Side-chain replacements in a minibinder against a Hyphomicrobium DUF4143 domain-containing protein

Target sequence, possibly one domain of the full protein: MTLLMREIMVALTGKRFPLEDEKATQSAIWDVFRFQTVYGASREVRVAGGIIDFLIDDVGIEVKIKGQAASIMRQLRAYADEPAISGLILVTSKPVALGPTIGGKPVAVFDMARAWL

Starting binder, 69 residues: SRTAAEIARILESLRRFKQELLRRALEARAELERAPGDSERRARILARMEEIPKQYSTRRKRADREIAQ

Structure prediction before any mutation:
Amino acid sequence: MTLLMREIMVALTGKRFPLEDEKATQSAIWDVFRFQTVYGASREVRVAGGIIDFLIDDVGIEVKIKGQAASIMRQLRAYADEPAISGLILVTSKPVALGPTIGGKPVAVFDMARAWL
Amino acid sequence: SRTAAEIARILESLRRFKQELLRRALEARAELERAPGDSERRARILARMEEIPKQYSTRRKRADREIAQ
Repeated sequence: MTLLMREIMVALTGKRFPLEDEKATQSAIWDVFRFQTVYGASREVRVAGGIIDFLIDDVGIEVKIKGQAASIMRQLRAYADEPAISGLILVTSKPVALGPTIGGKPVAVFDMARAWL
Repeated sequence: SRTAAEIARILESLRRFKQELLRRALEARAELERAPGDSERRARILARMEEIPKQYSTRRKRADREIAQ
């Protein structure tokens, strides 16, 4: 995990995101980054794999509350092909097991449910 | 391979640099609020603000490489 990925994970830690409301979760995540000018932050960014929810410098963030693990993996793999992305974070309430890399790029899972325990 | 003391030094250096960039960002935002209607000054302030994430990105990536070695 890169330093930026660690910083992003820390910034999201302790925030209670609505576990069944993907749009509200995306809005809450944007509120974390939109005013932090030390990061170049964008949302709904067209990249090689489609439209990724957030791009913070070179780290892609995708929020997934629904869908099959295999579909999520295919989408992350497609995002990993994007030259502008050097690492990926999956924000999810689902039990998803990822290896440490996809397409040679570091990946991490942010477990939304942890803040509710 | 880096020792824990070497890694701590790299991270502390990056932390101080990030704090300086945050201070510059806050200053630039305050200057922008004081320049309504002055499009040329506002353009220069915005250009300065756009450099901040680039500078942090460059320094942070260097720190990533140094820690990984």

The site on the target combines the helical residues Leu3, Leu4 and Glu7 with loop residues: Thr2, the stretch from Phe35 to Gly40, and the acidic pair Asp57 and Asp58. The binder meets it with two helices. Every structure and binding outcome here is computed, and none is measured. Each round makes one or two replacements in the running best, which at first is the starting binder.

Round 1 combines Leu21Glu and Arg60Gln. Binder Leu21, in the first helix, grazes target Val38, while Arg60, in the second, lies against target Leu3 and Leu4 and forms a salt bridge with Asp57. With both engineered in, the target is predicted to find the binder a far looser partner. No reliable pose emerges. Removing the salt bridge and putting a charge near a valine could each be costly, and this round cannot separate them.

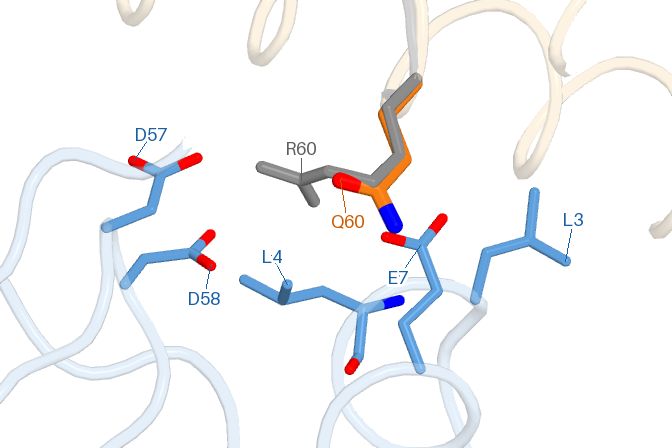
Arg60Gln laid onto the earlier design's pose near target Leu3, Leu4 and Asp57, with the old side chain gray, the new one orange and target residues blue. Only one of the repeated predictions is pictured each time, with dashes for its possible hydrogen bonds; a bond that most other predictions lack is treated as absent in the text.

Round 2 is Lys18Leu. In the first helix, binder Lys18 forms a salt bridge with target Glu7, hydrogen-bonds to Tyr39 and rests against Val38. The prediction places the variant below the running best. Leucine keeps only the Val38 contact, which suggests that the lysine's charged tip matters.

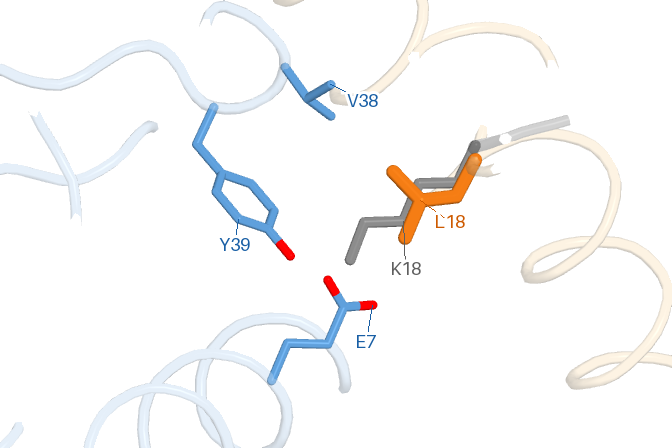
Lys18Leu with target Glu7, Val38 and Tyr39.

Round 3 is Ala25Val, at a first-helix position that just brushes target Thr37. With this replacement, predicted affinity stays about where it is. Valine makes fuller contact with Thr37, to no evident benefit, and the alanine stays.

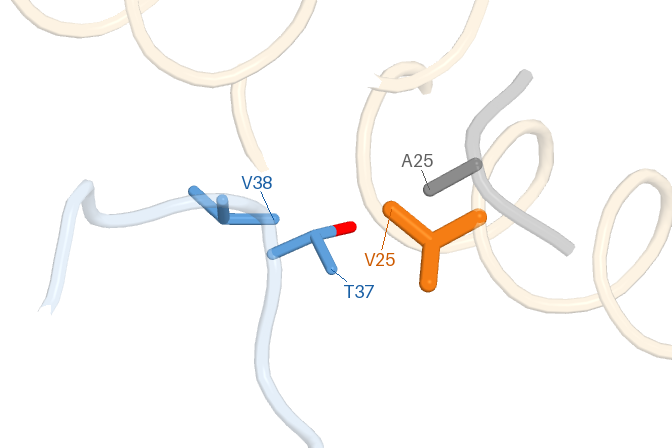
Ala25Val with target Thr37 and Val38.

Round 4 is Tyr56His. From the second helix, binder Tyr56 hydrogen-bonds to target Glu7 and nestles against Glu7, Val38 and Tyr39. Predicted affinity is compromised. Histidine retains Val38 and Tyr39 but loses Glu7, probably because it is too short to reach the carboxylate.

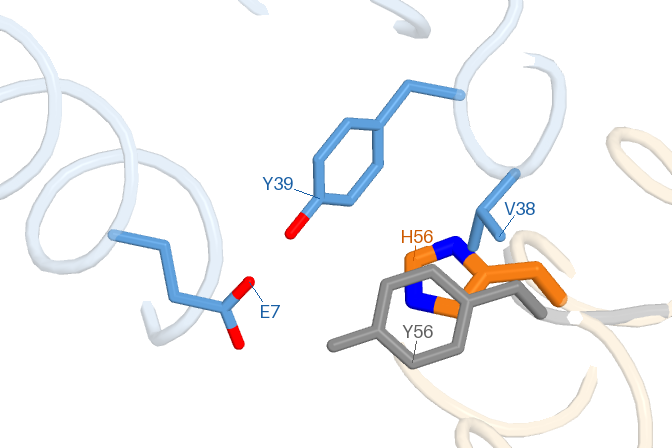
Tyr56His with target Glu7, Val38 and Tyr39.

Round 5 is Pro53Lys. Binder Pro53, in the second helix, leans on target Tyr39. Relative to the running best, the computed outcome is a gain. Lysine lies along target Thr37, Val38 and Tyr39, and binder Ala25 now settles against Thr37. The long side chain likely covers the loop better, and removing a proline may also steady the helix. Lys53 is carried forward.

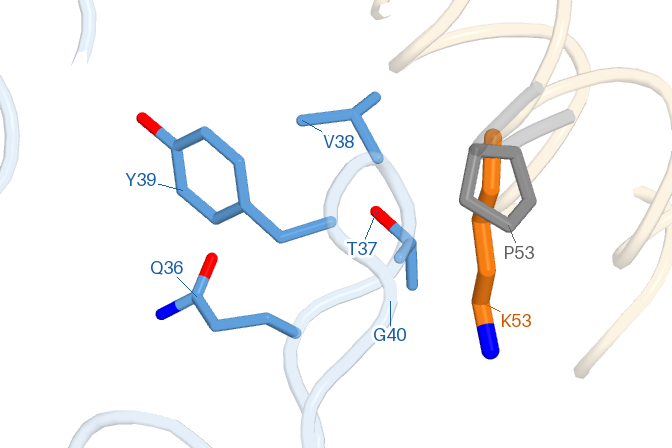
Pro53Lys with the target loop from Gln36 to Gly40.

Round 6 is Ser57Asn. Binder Ser57, in the second helix, hydrogen-bonds to target Asp57. The target is expected to find this variant a much looser partner. Asparagine keeps that bond and presses closer against the aspartate, while binder Lys18 loses its bond to target Tyr39 and touches Val38. The larger side chain may crowd the site and shift the binder.

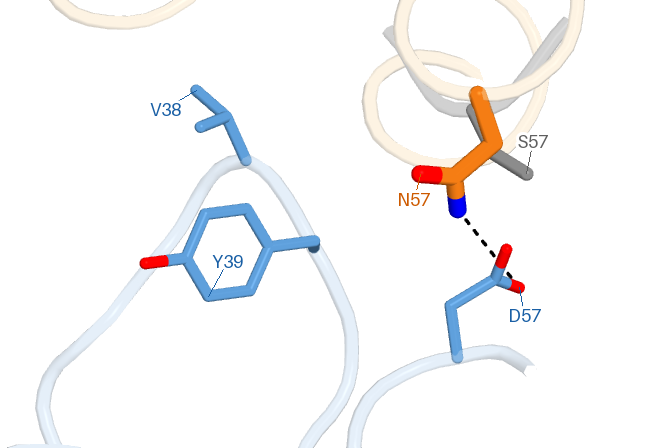
Ser57Asn with target Val38, Tyr39 and Asp57.

Round 7 pairs Arg29Tyr with Ser57Gly. In the running best, first-helix Arg29 hydrogen-bonds to the backbone of target Phe35, and Ser57 to target Asp57. The pair is predicted to fall below the running best. Tyrosine trades the backbone bond for contact with Phe35, glycine makes no lasting contact, and the salt bridge from binder Lys61 to target Asp58 disappears. The lost bonds or a more flexible helix could be responsible, but neither replacement is isolated.

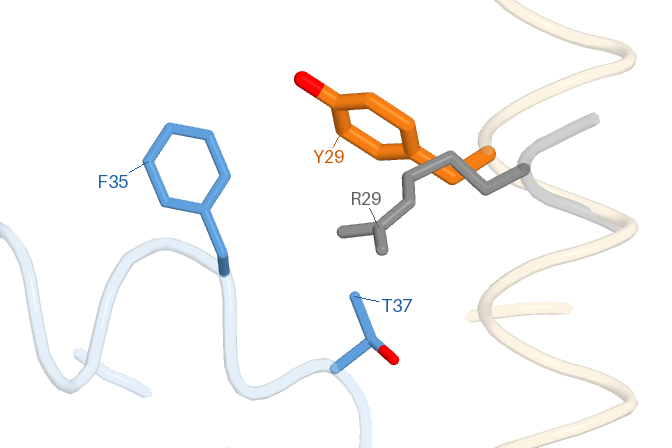
Arg29Tyr with target Phe35 and Thr37.

Round 8 is Pro36Arg, in a binder loop where the proline stays clear of the target. Modelled affinity stays roughly put. Arginine finds no partner either, which fits a position outside the interface, and it is not kept.

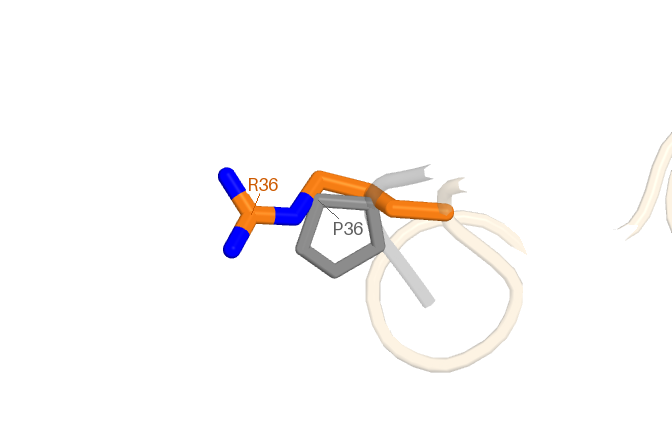
Pro36Arg, with no target residue close enough to draw.

Round 9 is Arg60Val, replacing the arginine that covers target Leu3 and Leu4 and pairs with Asp57. Predicted affinity is severely compromised. Valine only skims the leucines and cannot form the salt bridge. Binder Lys18 also loses its bond to target Tyr39, and Lys53 its contact with Thr37. The position seems to need reach, charge or both.

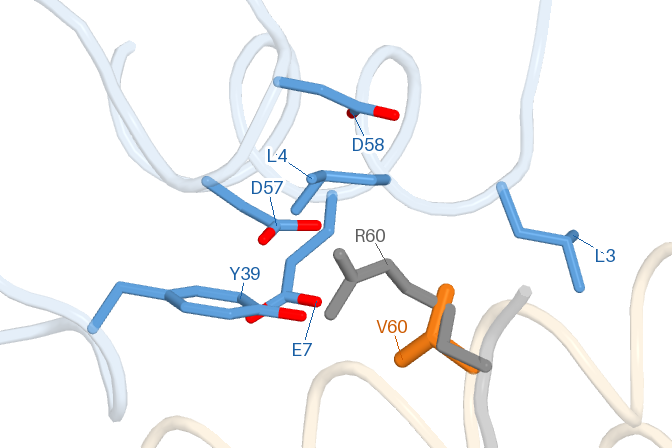
Arg60Val with target Leu3, Leu4, Asp57 and Asp58.

Round 10 is Asp64Glu. In the second helix, binder Asp64 sits against target Thr2 and Leu3 and hydrogen-bonds to the Leu3 backbone. The computed outcome is a wash. Glutamate makes the same contacts, so either acid appears to fit, although binder Ser57 and Lys61 lose their links to target Asp57 and Asp58. Asp64 stays.

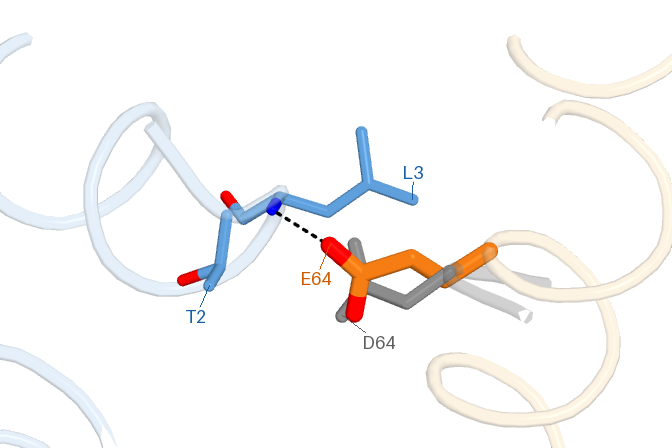
Asp64Glu with target Thr2 and Leu3.

Round 11 tries Arg60Gln alone, again at the binder residue spanning target Leu3, Leu4 and Asp57. The target is predicted to find this a far looser partner. As in round 1, the complex cannot be modelled reliably, so this replacement does great damage even without Leu21Glu. Glutamine is fairly long but neutral, which points toward a need for arginine's charge or its full reach.

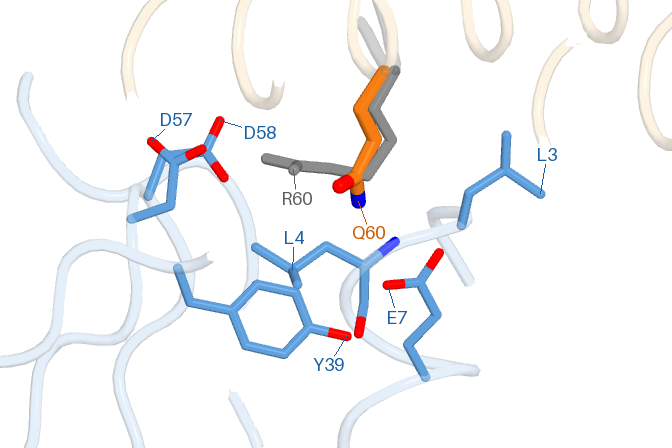
Arg60Gln laid onto the earlier design's pose near target Leu3, Leu4, Asp57 and Asp58.

Round 12 is Tyr56Ile, replacing the binder tyrosine that bonds to target Glu7 and rests on Val38 and Tyr39. The calculation puts it below the running best. Isoleucine holds Val38 and Tyr39 but offers Glu7 no hydrogen bond, and binder Ala25 slips off target Thr37. As with histidine, contact with the loop alone seems insufficient.

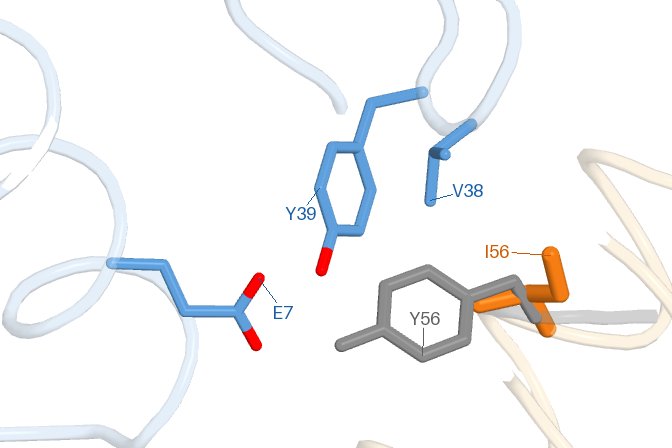
Tyr56Ile with target Glu7, Val38 and Tyr39.

Round 13 combines Ala25Gly and Ser57Ala. Binder Ala25 sits against target Thr37, and Ser57 hydrogen-bonds to target Asp57. With both replaced, affinity is expected to increase. Each new residue only grazes its old partner, so the contacts do not explain the gain. Smaller residues may ease the fit, and alanine favors a helix more than serine or glycine does, but neither replacement can be credited alone. Both are carried forward.

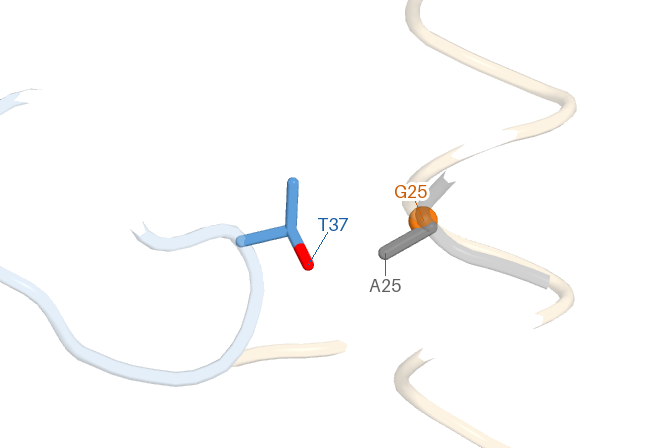
Ala25Gly with target Thr37.

Round 14 combines Gly25Ser and Lys53Trp. Binder Gly25 brushes target Thr37, and Lys53 lies along Thr37, Val38 and Tyr39. Predicted affinity is badly compromised. Serine hydrogen-bonds to the side chain and backbone of target Thr37. Tryptophan bonds to the backbone of Thr37 and Tyr39 and covers Val38 through Gly40, but binder Arg29 loses its bond to target Phe35. Despite the new contacts, the added bulk may disturb the fit against the loop, with each replacement's share unknown.

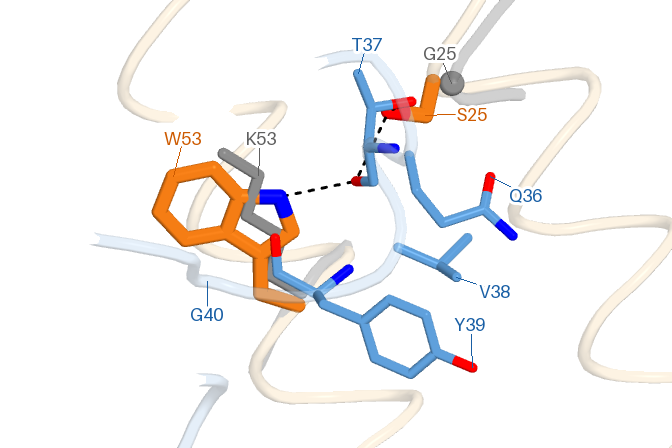
Lys53Trp and Gly25Ser with the target loop from Gln36 to Gly40.

Round 15 is Lys53Ala, shortening the side chain that runs along target Thr37, Val38 and Tyr39. Against the running best, the modelled outcome is a loss. Alanine reaches only Tyr39, as proline did. Since alanine suits a helix well, lysine's advantage probably involves its side chain and goes beyond the removal of proline.

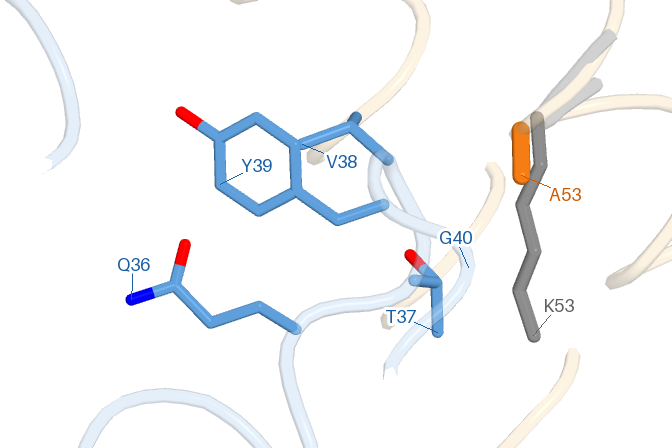
Lys53Ala with the target loop from Gln36 to Gly40.

Round 16 pairs Leu21Phe with Tyr56Leu. Binder Leu21 grazes target Val38, and Tyr56 engages Glu7, Val38 and Tyr39. The target is expected to find the variant a much looser partner. No dependable pose results. Leucine cannot hydrogen-bond to Glu7 and phenylalanine may crowd Val38, but both explanations remain guesses.

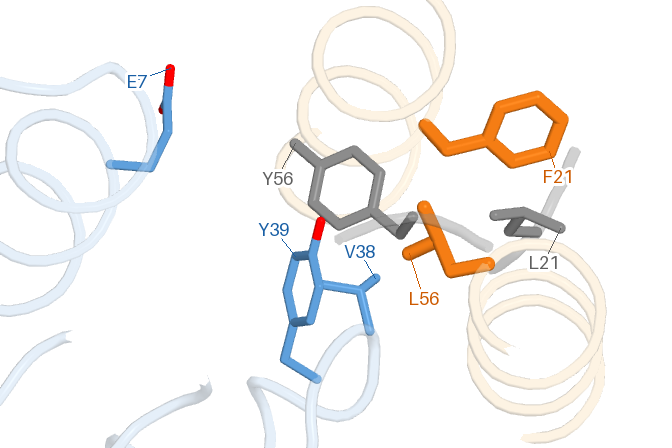
Tyr56Leu and Leu21Phe with target Glu7, Val38 and Tyr39.

Round 17 pairs Leu11Val with Tyr56Val. In the first helix, binder Leu11 rests on target Leu3, while Tyr56 links target Glu7 with Val38 and Tyr39. The prediction places the pair far below the running best. Val11 hardly reaches Leu3, Val56 keeps only Val38, and binder Lys61 loses its salt bridge to target Asp58. Shortening both side chains likely leaves gaps, though the cost cannot be divided between them.

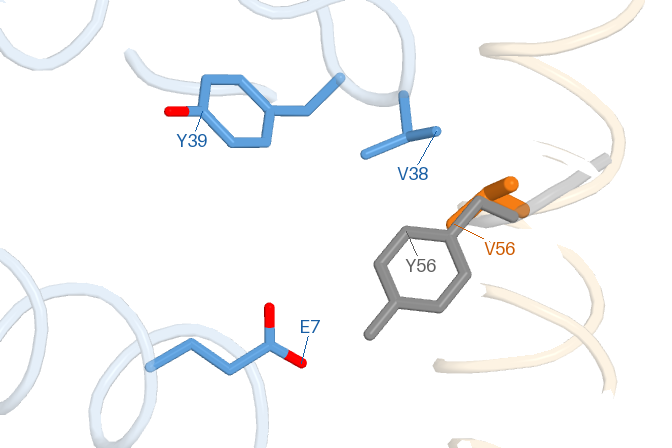
Tyr56Val with target Glu7, Val38 and Tyr39.

The overall best is the design from round 13, carrying Ala25Gly, Pro53Lys and Ser57Ala. It is predicted to bind far better than the starting binder, and its interface is modelled with confidence.

Final binder: SRTAAEIARILESLRRFKQELLRRGLEARAELERAPGDSERRARILARMEEIKKQYATRRKRADREIAQ

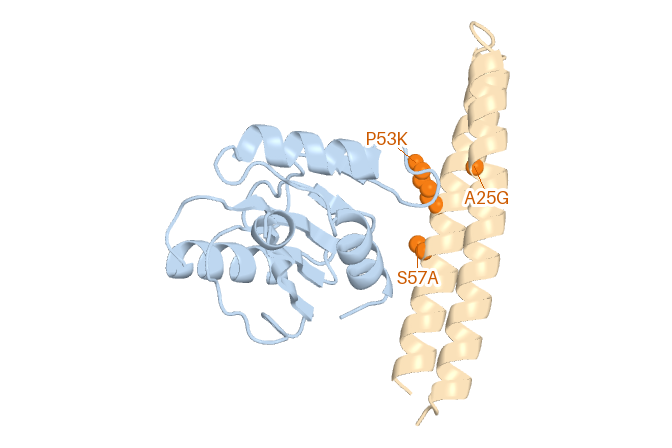
The whole final complex, with the target pale blue, the binder pale orange and side chains that differ from the start as orange spheres.

For this target, the predictions favor long side chains that combine nonpolar contact with a well-placed polar tip. Binder Arg60 covers target Leu3 and Leu4 while pairing with Asp57, and every variant lacking it falls sharply. Target Glu7 is best served by binder Lys18, which also bonds to Tyr39, and by Tyr56, which also rests on Val38 and Tyr39. Lysine is the best residue tried at binder position 53, where it follows the target loop from Thr37 to Tyr39.

Other contacts in the final model are less well tested. Binder Leu11 and Ile67 meet target Leu3, Leu22 meets Val38, Arg29 bonds to the Phe35 backbone, and Lys61 pairs with Asp58. At binder position 64, either acid can bond to the backbone of target Leu3.

The predictions favor Gly25 and Ala57 as a pair, although valine is tolerated at 25. They disfavor asparagine at binder position 57, tryptophan at 53 together with serine at 25, and the shorter residues tried at 18, 53, 56 and 60. Added contacts alone are no guarantee of better predicted binding.